User: My target is an ATP-binding protein from an Acidobacteriota bacterium, and my binder is a nanobody. How does the starting design sit on it?

Target: MDEHSRGASERTEMATVHLICGLPGAGKTTYATGLQADLNSVLFSLDRWLVTLHGRYSLATVGHEEHTRRVLACRALMWDVAAEFLRRSVDVILDDGFFFRRDRMRHVDFASTAGASARIHFVNTPIRVIRSRLRERNASLPPHNFEIDPETLTGFLGLFETPTEDEGAEMVVTCDPTQLADGRPTGSRKHDGV

Starting nanobody: DVQLVESGGGLVQPGGSLRLSCAASGRTLSDYIMGWFRQAPGKEREFVVAISSEGSTADAVSLEGRFTISRDNAKNTVYLQINSLRPEDTAVYYCASGLETLFLYPHRSSAYAYWGQGTLVTVSS

Predicted structure:
């Protein structure tokens, strides 16, 4: 039933910061790209910005302090730009891994300060699938993402801090990075008015 | 800067236990992942265990759970409890810290920006 198609032509809701979270090899970038296609949003990638700003570099050549300085400066600049999009009702997607609870909660606080809400997208690809991907890469071609063999991944599982509902953000869980939130009621529709 | 000082090393008998401490100064540890590494004579430095700011841990599987890390943020201190000591545990033990927000690979020494001078643990044979 068409209630009256006079339409609210303006987007009136707060913009959202989308934090993409998951283990290495879970498919976070695939998920983030698909999410962007469905939203009026801008996707930010720390690794891409670092390479763009500084060129490719290795930790061995620049050292830990310089690397940390570059990352923190880059994140600060990314947030300054992202906040401008949020104030203009454009969603922001951060594809930074968000492995640790404290980092996620800090970004929830950043979102609140910018007048936005936050949503955590947990790309919960089954660990057996991640291990299979790593094993296959080791058998044919070296992986280019991370130097993690399947046995080493087991050691990191205790350190990964699975997101929980008490972090101050809505949470969306997917087990397949090529699908947006499946049966969970999230806005997976493409945003009109881009 | 963060400065790290280990203590508690010494000579112990096989089967014994030892608790190492790592006191930090300069900055609080609340944003840092903390790790313990060790280096036996003639060997490369190897990962032992790490702990996040929220208390999540990861340890080297080969050490069979004999090494437990804990932290006391009020004292700005990290601990390593070593149980069932064996002669092959003889090593210099190092405390290390890295900025948590950048950190996915706690087993790599290259991920840690600040290191202590080390404390020697000798297990008599």
């Amino acid at each position: 039933m068409d209630e009256h198609s006079r339409g609210a032509s303006e987007r009136t809701e707060m913009a959202t910061v989308h934090l993409i979270c998951g283990l290495p090899g879970a498919g976070k970038t695939t998920y983030a790209t698909g999410l962007q296609a469905d939203l009026n949003s801008v996707l930010f990638s720390l690794d891409r910005w670092l390479v763009t700003l500084h060129g490719r570099y290795s930790l061995a050549t620049v050292g830990h302090e310089e690397h940390t300085r570059r990352v923190l400066a880059c994140r600060a600049l990314m947030w300054d730009v992202a906040a401008e999009f949020l104030r203009r009702s454009v969603d922001v997607i951060l594809d930074d891994g968000f492995f640790f609870r404290r980092d996620r909660m800090r970004h929830v606080d950043f979102a609140s300060t910018a007048g936005a809400s936050a949503r955590i997208h947990f790309v919960n690809t089954p660990i057996r699938v991640i291990r299979s991907r790593l094993r296959e890469r080791n058998a044919s071609l070296p992986p280019h993402n991370f130097e993690i063999d399947p046995e080493t991944l087991t050691g990191f599982l205790g350190l990964f801090e699975t997101p929980t509902e008490d972090e101050g953000a809505e949470m969306v869980v997917t087990c397949d990075p090529t699908q947006l939130a499946d049966g969970r009621p999230t806005g997976s529709r493409k945003h009109d008015g881009v | 800067d963060v400065q790290l000082v280990e203590s508690g090393g010494g000579l112990v008998q096989p089967g014994g236990s030892l608790r190492l401490s790592c006191a930090a100064s300069g900055r609080t540890l609340s944003d840092y992942i903390m790790g313990w590494f060790r280096q036996a004579p003639g060997k490369e430095r190897e990962f032992v265990v790490a702990i996040s700011s929220e208390g999540s841990t990861a340890d080297a599987v080969s050490l069979e759970g004999r090494f437990t890390i804990s932290r006391d943020n009020a004292k700005n201190t990290v601990y390593l409890q070593i149980n069932s000591l064996r002669p092959e545990d003889t090593a210099v033990y190092y405390c290390a810290s890295g900025l948590e927000t950048l950190f996915l690979y706690p087993h790599r020494s290259s991920a840690y920006a600040y290191w202590g001078q080390g404390t020697l643990v000798t297990v008599s044979s």

Model: Every structure and binding outcome here is computed, not measured. Numbering is sequential along each chain, with no antibody scheme. The nanobody's CDR3 loop covers hydrophobic target residues, including F100, F156 and L159, and reaches H64. CDR1 and CDR2 meet the target's charged R102, R106 and E161.

User: Each round mutates the parent sequence, the best nanobody so far. P106 rests against target F156 and L159. Which direction does binding move with P106V?

Model: Downward, in the prediction, with no reliable pose. Proline's ring may hold the loop in a shape that suits this patch.

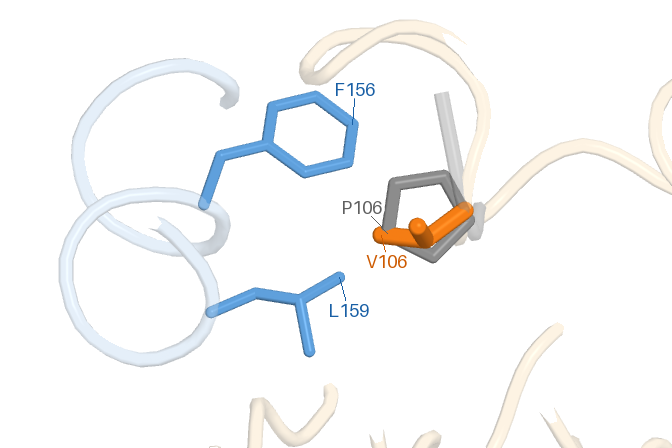
P106V overlaid on the parent's pose near target F156 and L159, with the old side chain gray, the new orange and target residues blue. The close-ups each come from a single predicted structure, whose polar contacts are dashed; only those that persist from model to model count as bonds in the text.

User: S52 touches target F100 and hydrogen-bonds to E161. Does S52Q/P106T, which also replaces that proline, undermine the parent sequence?

Model: Yes, predicted binding falls, and the placement is uncertain. Glutamine may be too long or threonine too flexible; their effects cannot be separated.

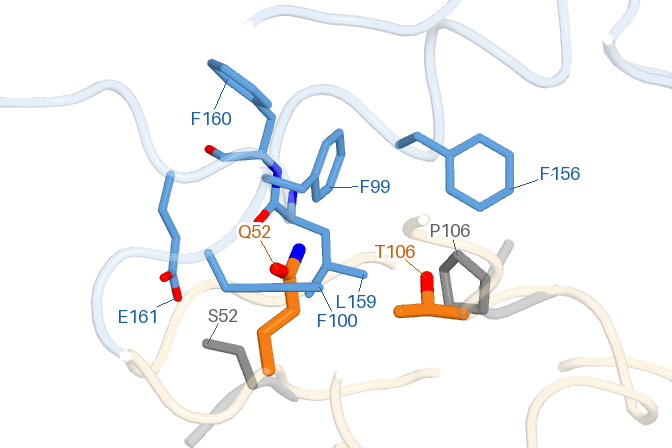
S52Q/P106T overlaid on the parent's pose near target F100, F156, L159 and E161.

User: D31 forms a salt bridge with target R106. Would D31R bind any differently?

Model: Yes, more weakly, as modelled, and without a dependable pose. Reversing the charge probably turns attraction into repulsion.

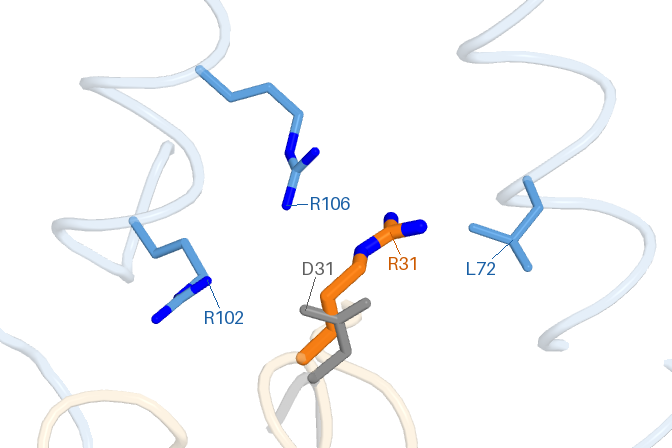
D31R with target L72, R102 and R106.

User: S109 and A111 only graze target H64. Which way does S109T/A111L move binding?

Model: Downward, by prediction. No trustworthy pose emerges, and such faint original contacts do not explain the loss.

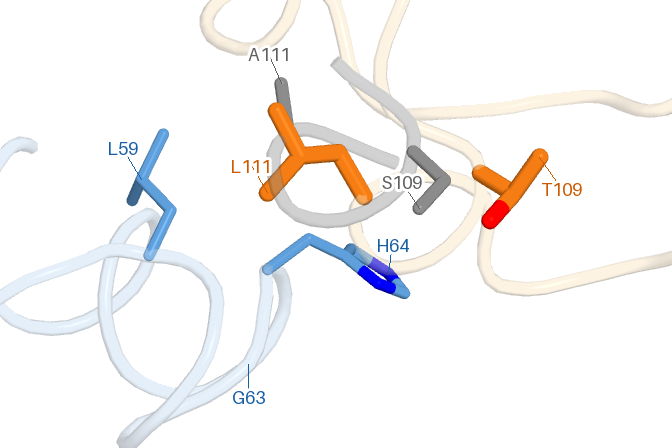
S109T/A111L with target L59, G63 and H64.

User: L104 brushes target F99 and F156. Does L104W undermine what already works?

Model: Yes, it lowers predicted binding. The nanobody has no well-defined placement, so how the larger ring affects this parent is unclear.

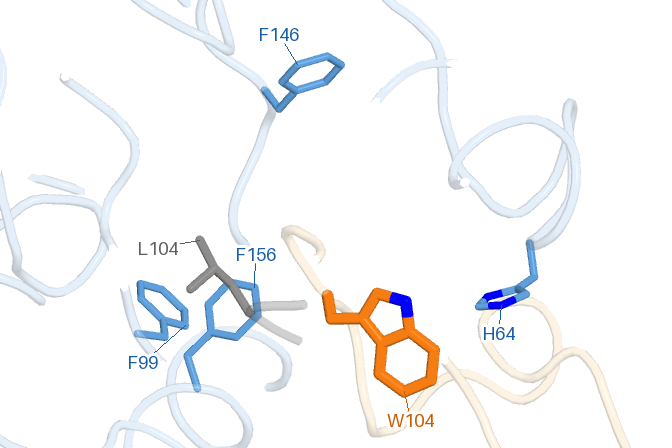
L104W with target F99, F146 and F156.

User: Back at S52, beside target F100 and E161, would S52Y change binding?

Model: Yes, it is expected to bind more weakly, with its pose unresolved. Like glutamine, tyrosine may overfill a space suited to serine's short hydrogen-bonding side chain.

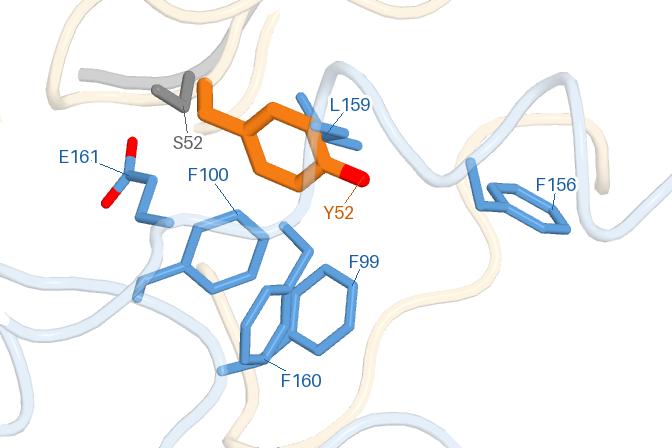
S52Y overlaid on the parent's pose near target F100 and E161.

User: E54 touches target R101 and E161 and salt-bridges to R102. A113 meets target H64 through packing and a backbone hydrogen bond. Where does E54R/A113N take binding?

Model: Downward in the model, with no convincing pose. Arginine beside two target arginines is a plausible cause, though A113N could contribute.

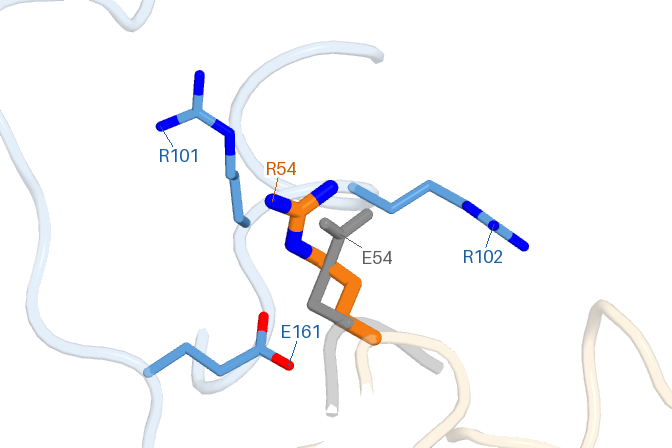
E54R with target R101, R102 and E161.

User: S56 contacts target L159 and E161, hydrogen-bonding to the latter, while R108 hydrogen-bonds to target E147's backbone. Does S56L/R108K undermine the parent sequence?

Model: Yes, computed binding weakens, and the new contacts are uncertain. Leucine adds bulk and lysine has less reach than arginine, so either might be responsible.

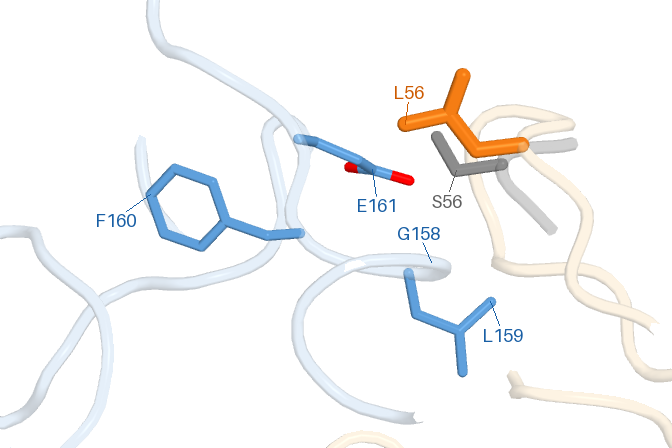
S56L with target L159 and E161.

User: S53 hydrogen-bonds to target R102. Would S53D bind differently?

Model: Yes, more weakly, the prediction says, and it gives no settled pose. Aspartate looks complementary to arginine, but may concentrate too much negative charge near binder E54 and target E161.

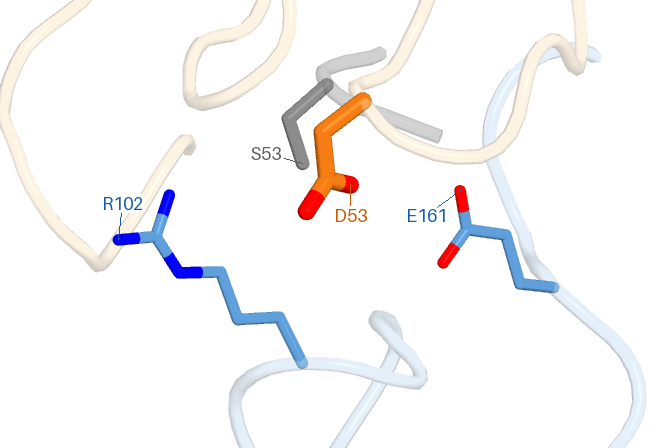
S53D with target R102 and E161.

User: S110 lies against target L59 and makes a backbone hydrogen bond to H64. Which direction does binding move with S110M?

Model: Nowhere; predicted binding stays about flat. Methionine keeps both contacts, although binder T57 loses its backbone bond to target L159. The side chain may matter little when the backbone supplies the hydrogen bond. The starting design remains the parent sequence.

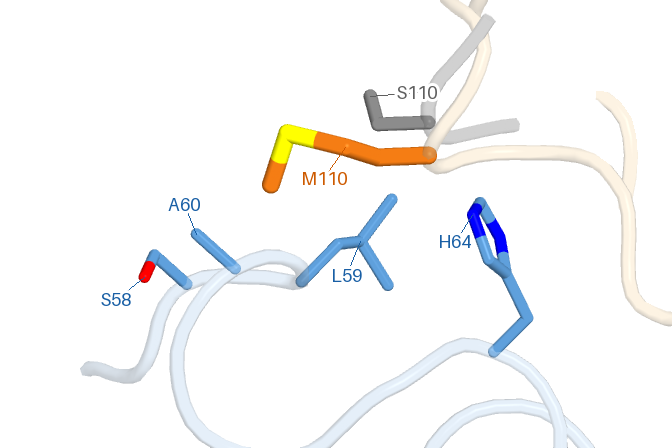
S110M with target L59 and H64.

User: L102 nestles against target T68 and V71. Does L102F undermine that fit?

Model: Yes, modelled binding drops, with no firm placement. A broad, rigid ring may fit this helix surface less well than leucine.

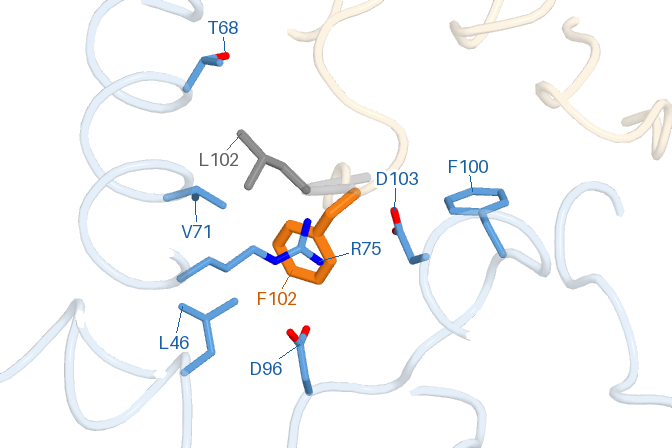
L102F with target T68, V71 and R75.

User: E100 leans on target F100. Would E100D make any difference?

Model: Yes, weaker binding is predicted, and the pose is doubtful. The charge is unchanged, which suggests that glutamate's extra carbon matters for reaching the ring.

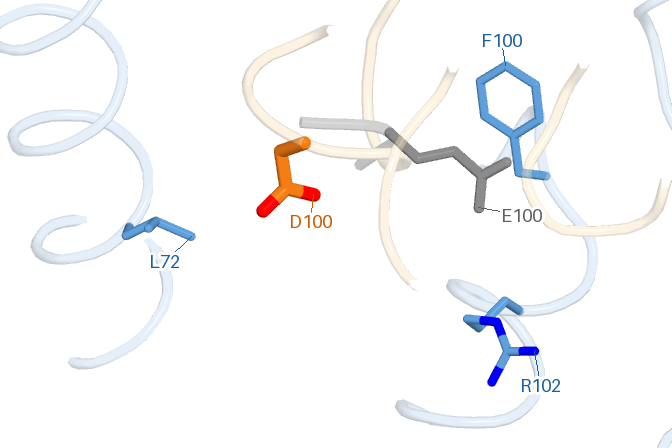
E100D overlaid on the parent's pose near target L72, F100 and R102.

User: T101 makes only glancing contact with target R75, D103 and R106. Which way does T101V move binding?

Model: Upward, in the prediction, so T101V joins the parent sequence. Valine packs against target R75, and binder A58 gains contact with target G158. Binder I33 and T57 lose their contacts with target L159, and binder E54 loses its salt bridge to target R102. Swapping a hydroxyl for a methyl probably suits the hydrocarbon stretch of R75's side chain.

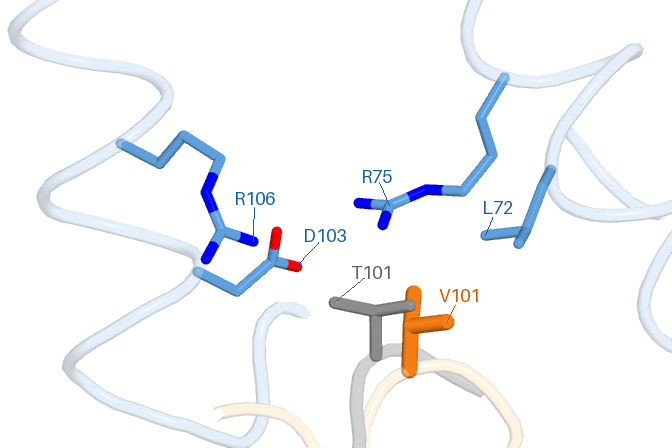
T101V with target R75, D103 and R106.

User: F103 now sits among target F99, F100 and F156. Does F103P undermine the new parent sequence?

Model: Yes, predicted binding declines. Proline only skims target F156. Binder L99 and V101 pick up contacts around target T68, but V101 leaves target R75 and binder S56 leaves target E161. Removing the aromatic ring likely loosens the hydrophobic center and shifts the interface.

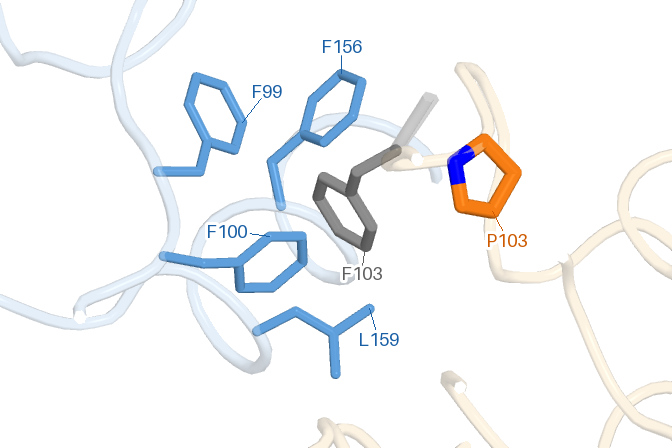
F103P with target F99, F100, F156 and L159.

User: S56 still touches target L159 and hydrogen-bonds to E161, while L104 just reaches target F156. Would S56A/L104W bind any differently?

Model: Yes, more strongly, as computed, and both mutations carry forward. Alanine keeps target L159 but gives up E161, and tryptophan only brushes F156, so the contacts do not explain the gain. L104W alone lost earlier, but in a parent without V101, so neither mutation can take sole credit.

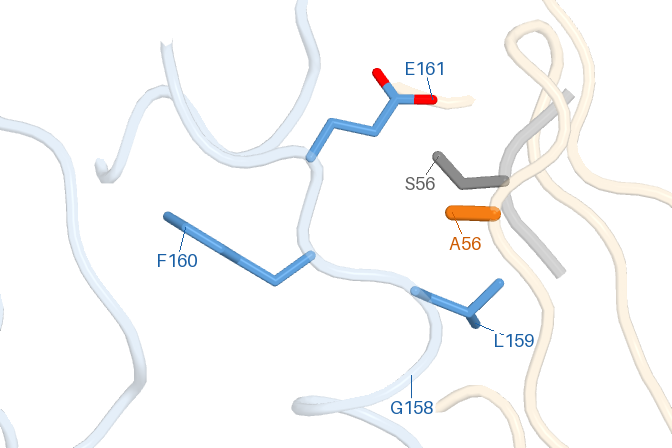
S56A with target G158, L159 and E161.

User: In this parent sequence, F103 contacts target F100 and L159. Where does F103P take binding here?

Model: Downward again, by prediction. Proline scarcely meets target H64 and F156. Some contacts form elsewhere, but binder S52 loses target F100, and binder L102 loses target T68 and V71. Losses in both backgrounds suggest that the ring matters, or that proline distorts the loop.

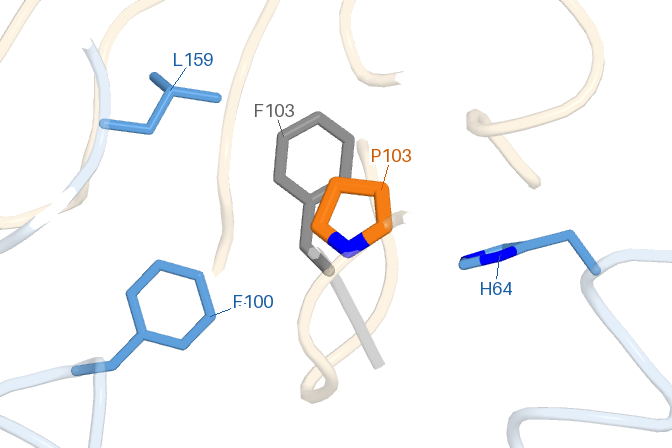
F103P with target H64, F100 and L159.

User: G98 has no consistent contact with the target. Does G98V undermine what the parent sequence does well?

Model: No, it builds on it, with a large predicted gain, and is kept. Valine makes no lasting target contact either, but binder F103 gains packing against target F99 and F156. Replacing flexible glycine may brace CDR3 and seat that ring better.

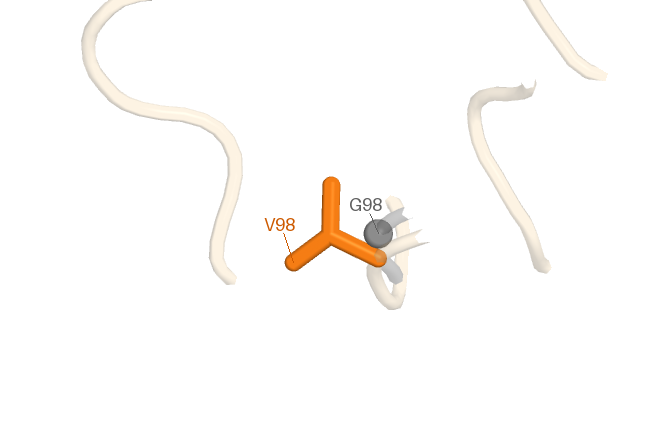
G98V, with no target residue close enough to be drawn.

User: Which design comes out best overall?

Model: The one carrying S56A/G98V/T101V/L104W. It is predicted to bind far better than the start, with a confidently modelled interface.

Its sequence: DVQLVESGGGLVQPGGSLRLSCAASGRTLSDYIMGWFRQAPGKEREFVVAISSEGATADAVSLEGRFTISRDNAKNTVYLQINSLRPEDTAVYYCASVLEVLFWYPHRSSAYAYWGQGTLVTVSS

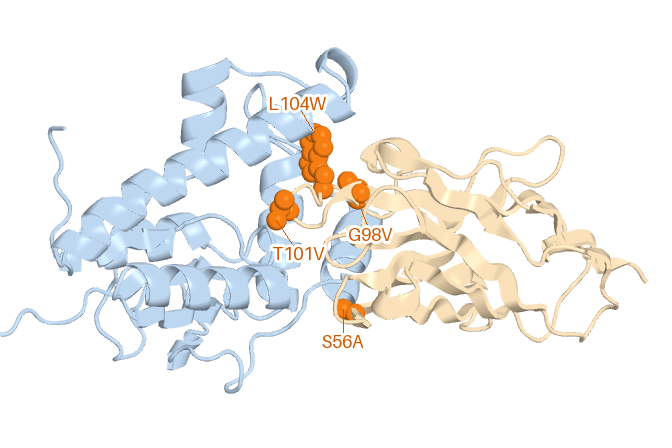
The whole final complex, with the target pale blue, the binder pale orange and side chains that differ from the start as orange spheres.

User: What does this target want from a binder?

Model: The predictions favor a hydrophobic CDR3 that appears to benefit from a constrained shape. Aromatic F103 sits against target F99, F100, F156 and L159. Around it, aliphatic L102 meets target T68 and V71, V101 meets target R75, and P106 meets target G155 and L159. V98 seems to support the loop indirectly. A56, on target L159, and W104, on target L59 in the final model, have support only as a pair.

Near the charged residues, they favor acidic D31 and E54, which both salt-bridge to target R102 in the final model, with D31 also reaching R106. Small S52 hydrogen-bonds to target E161, and E100 is preferred over the shorter aspartate. S110 and Y112 hold target H64 through backbone bonds, and position 110 tolerates methionine.

They argue against positive charge facing the target's arginines, an extra acid at binder position 53, larger side chains at 52 or 102, proline at 103, and giving up the proline at 106.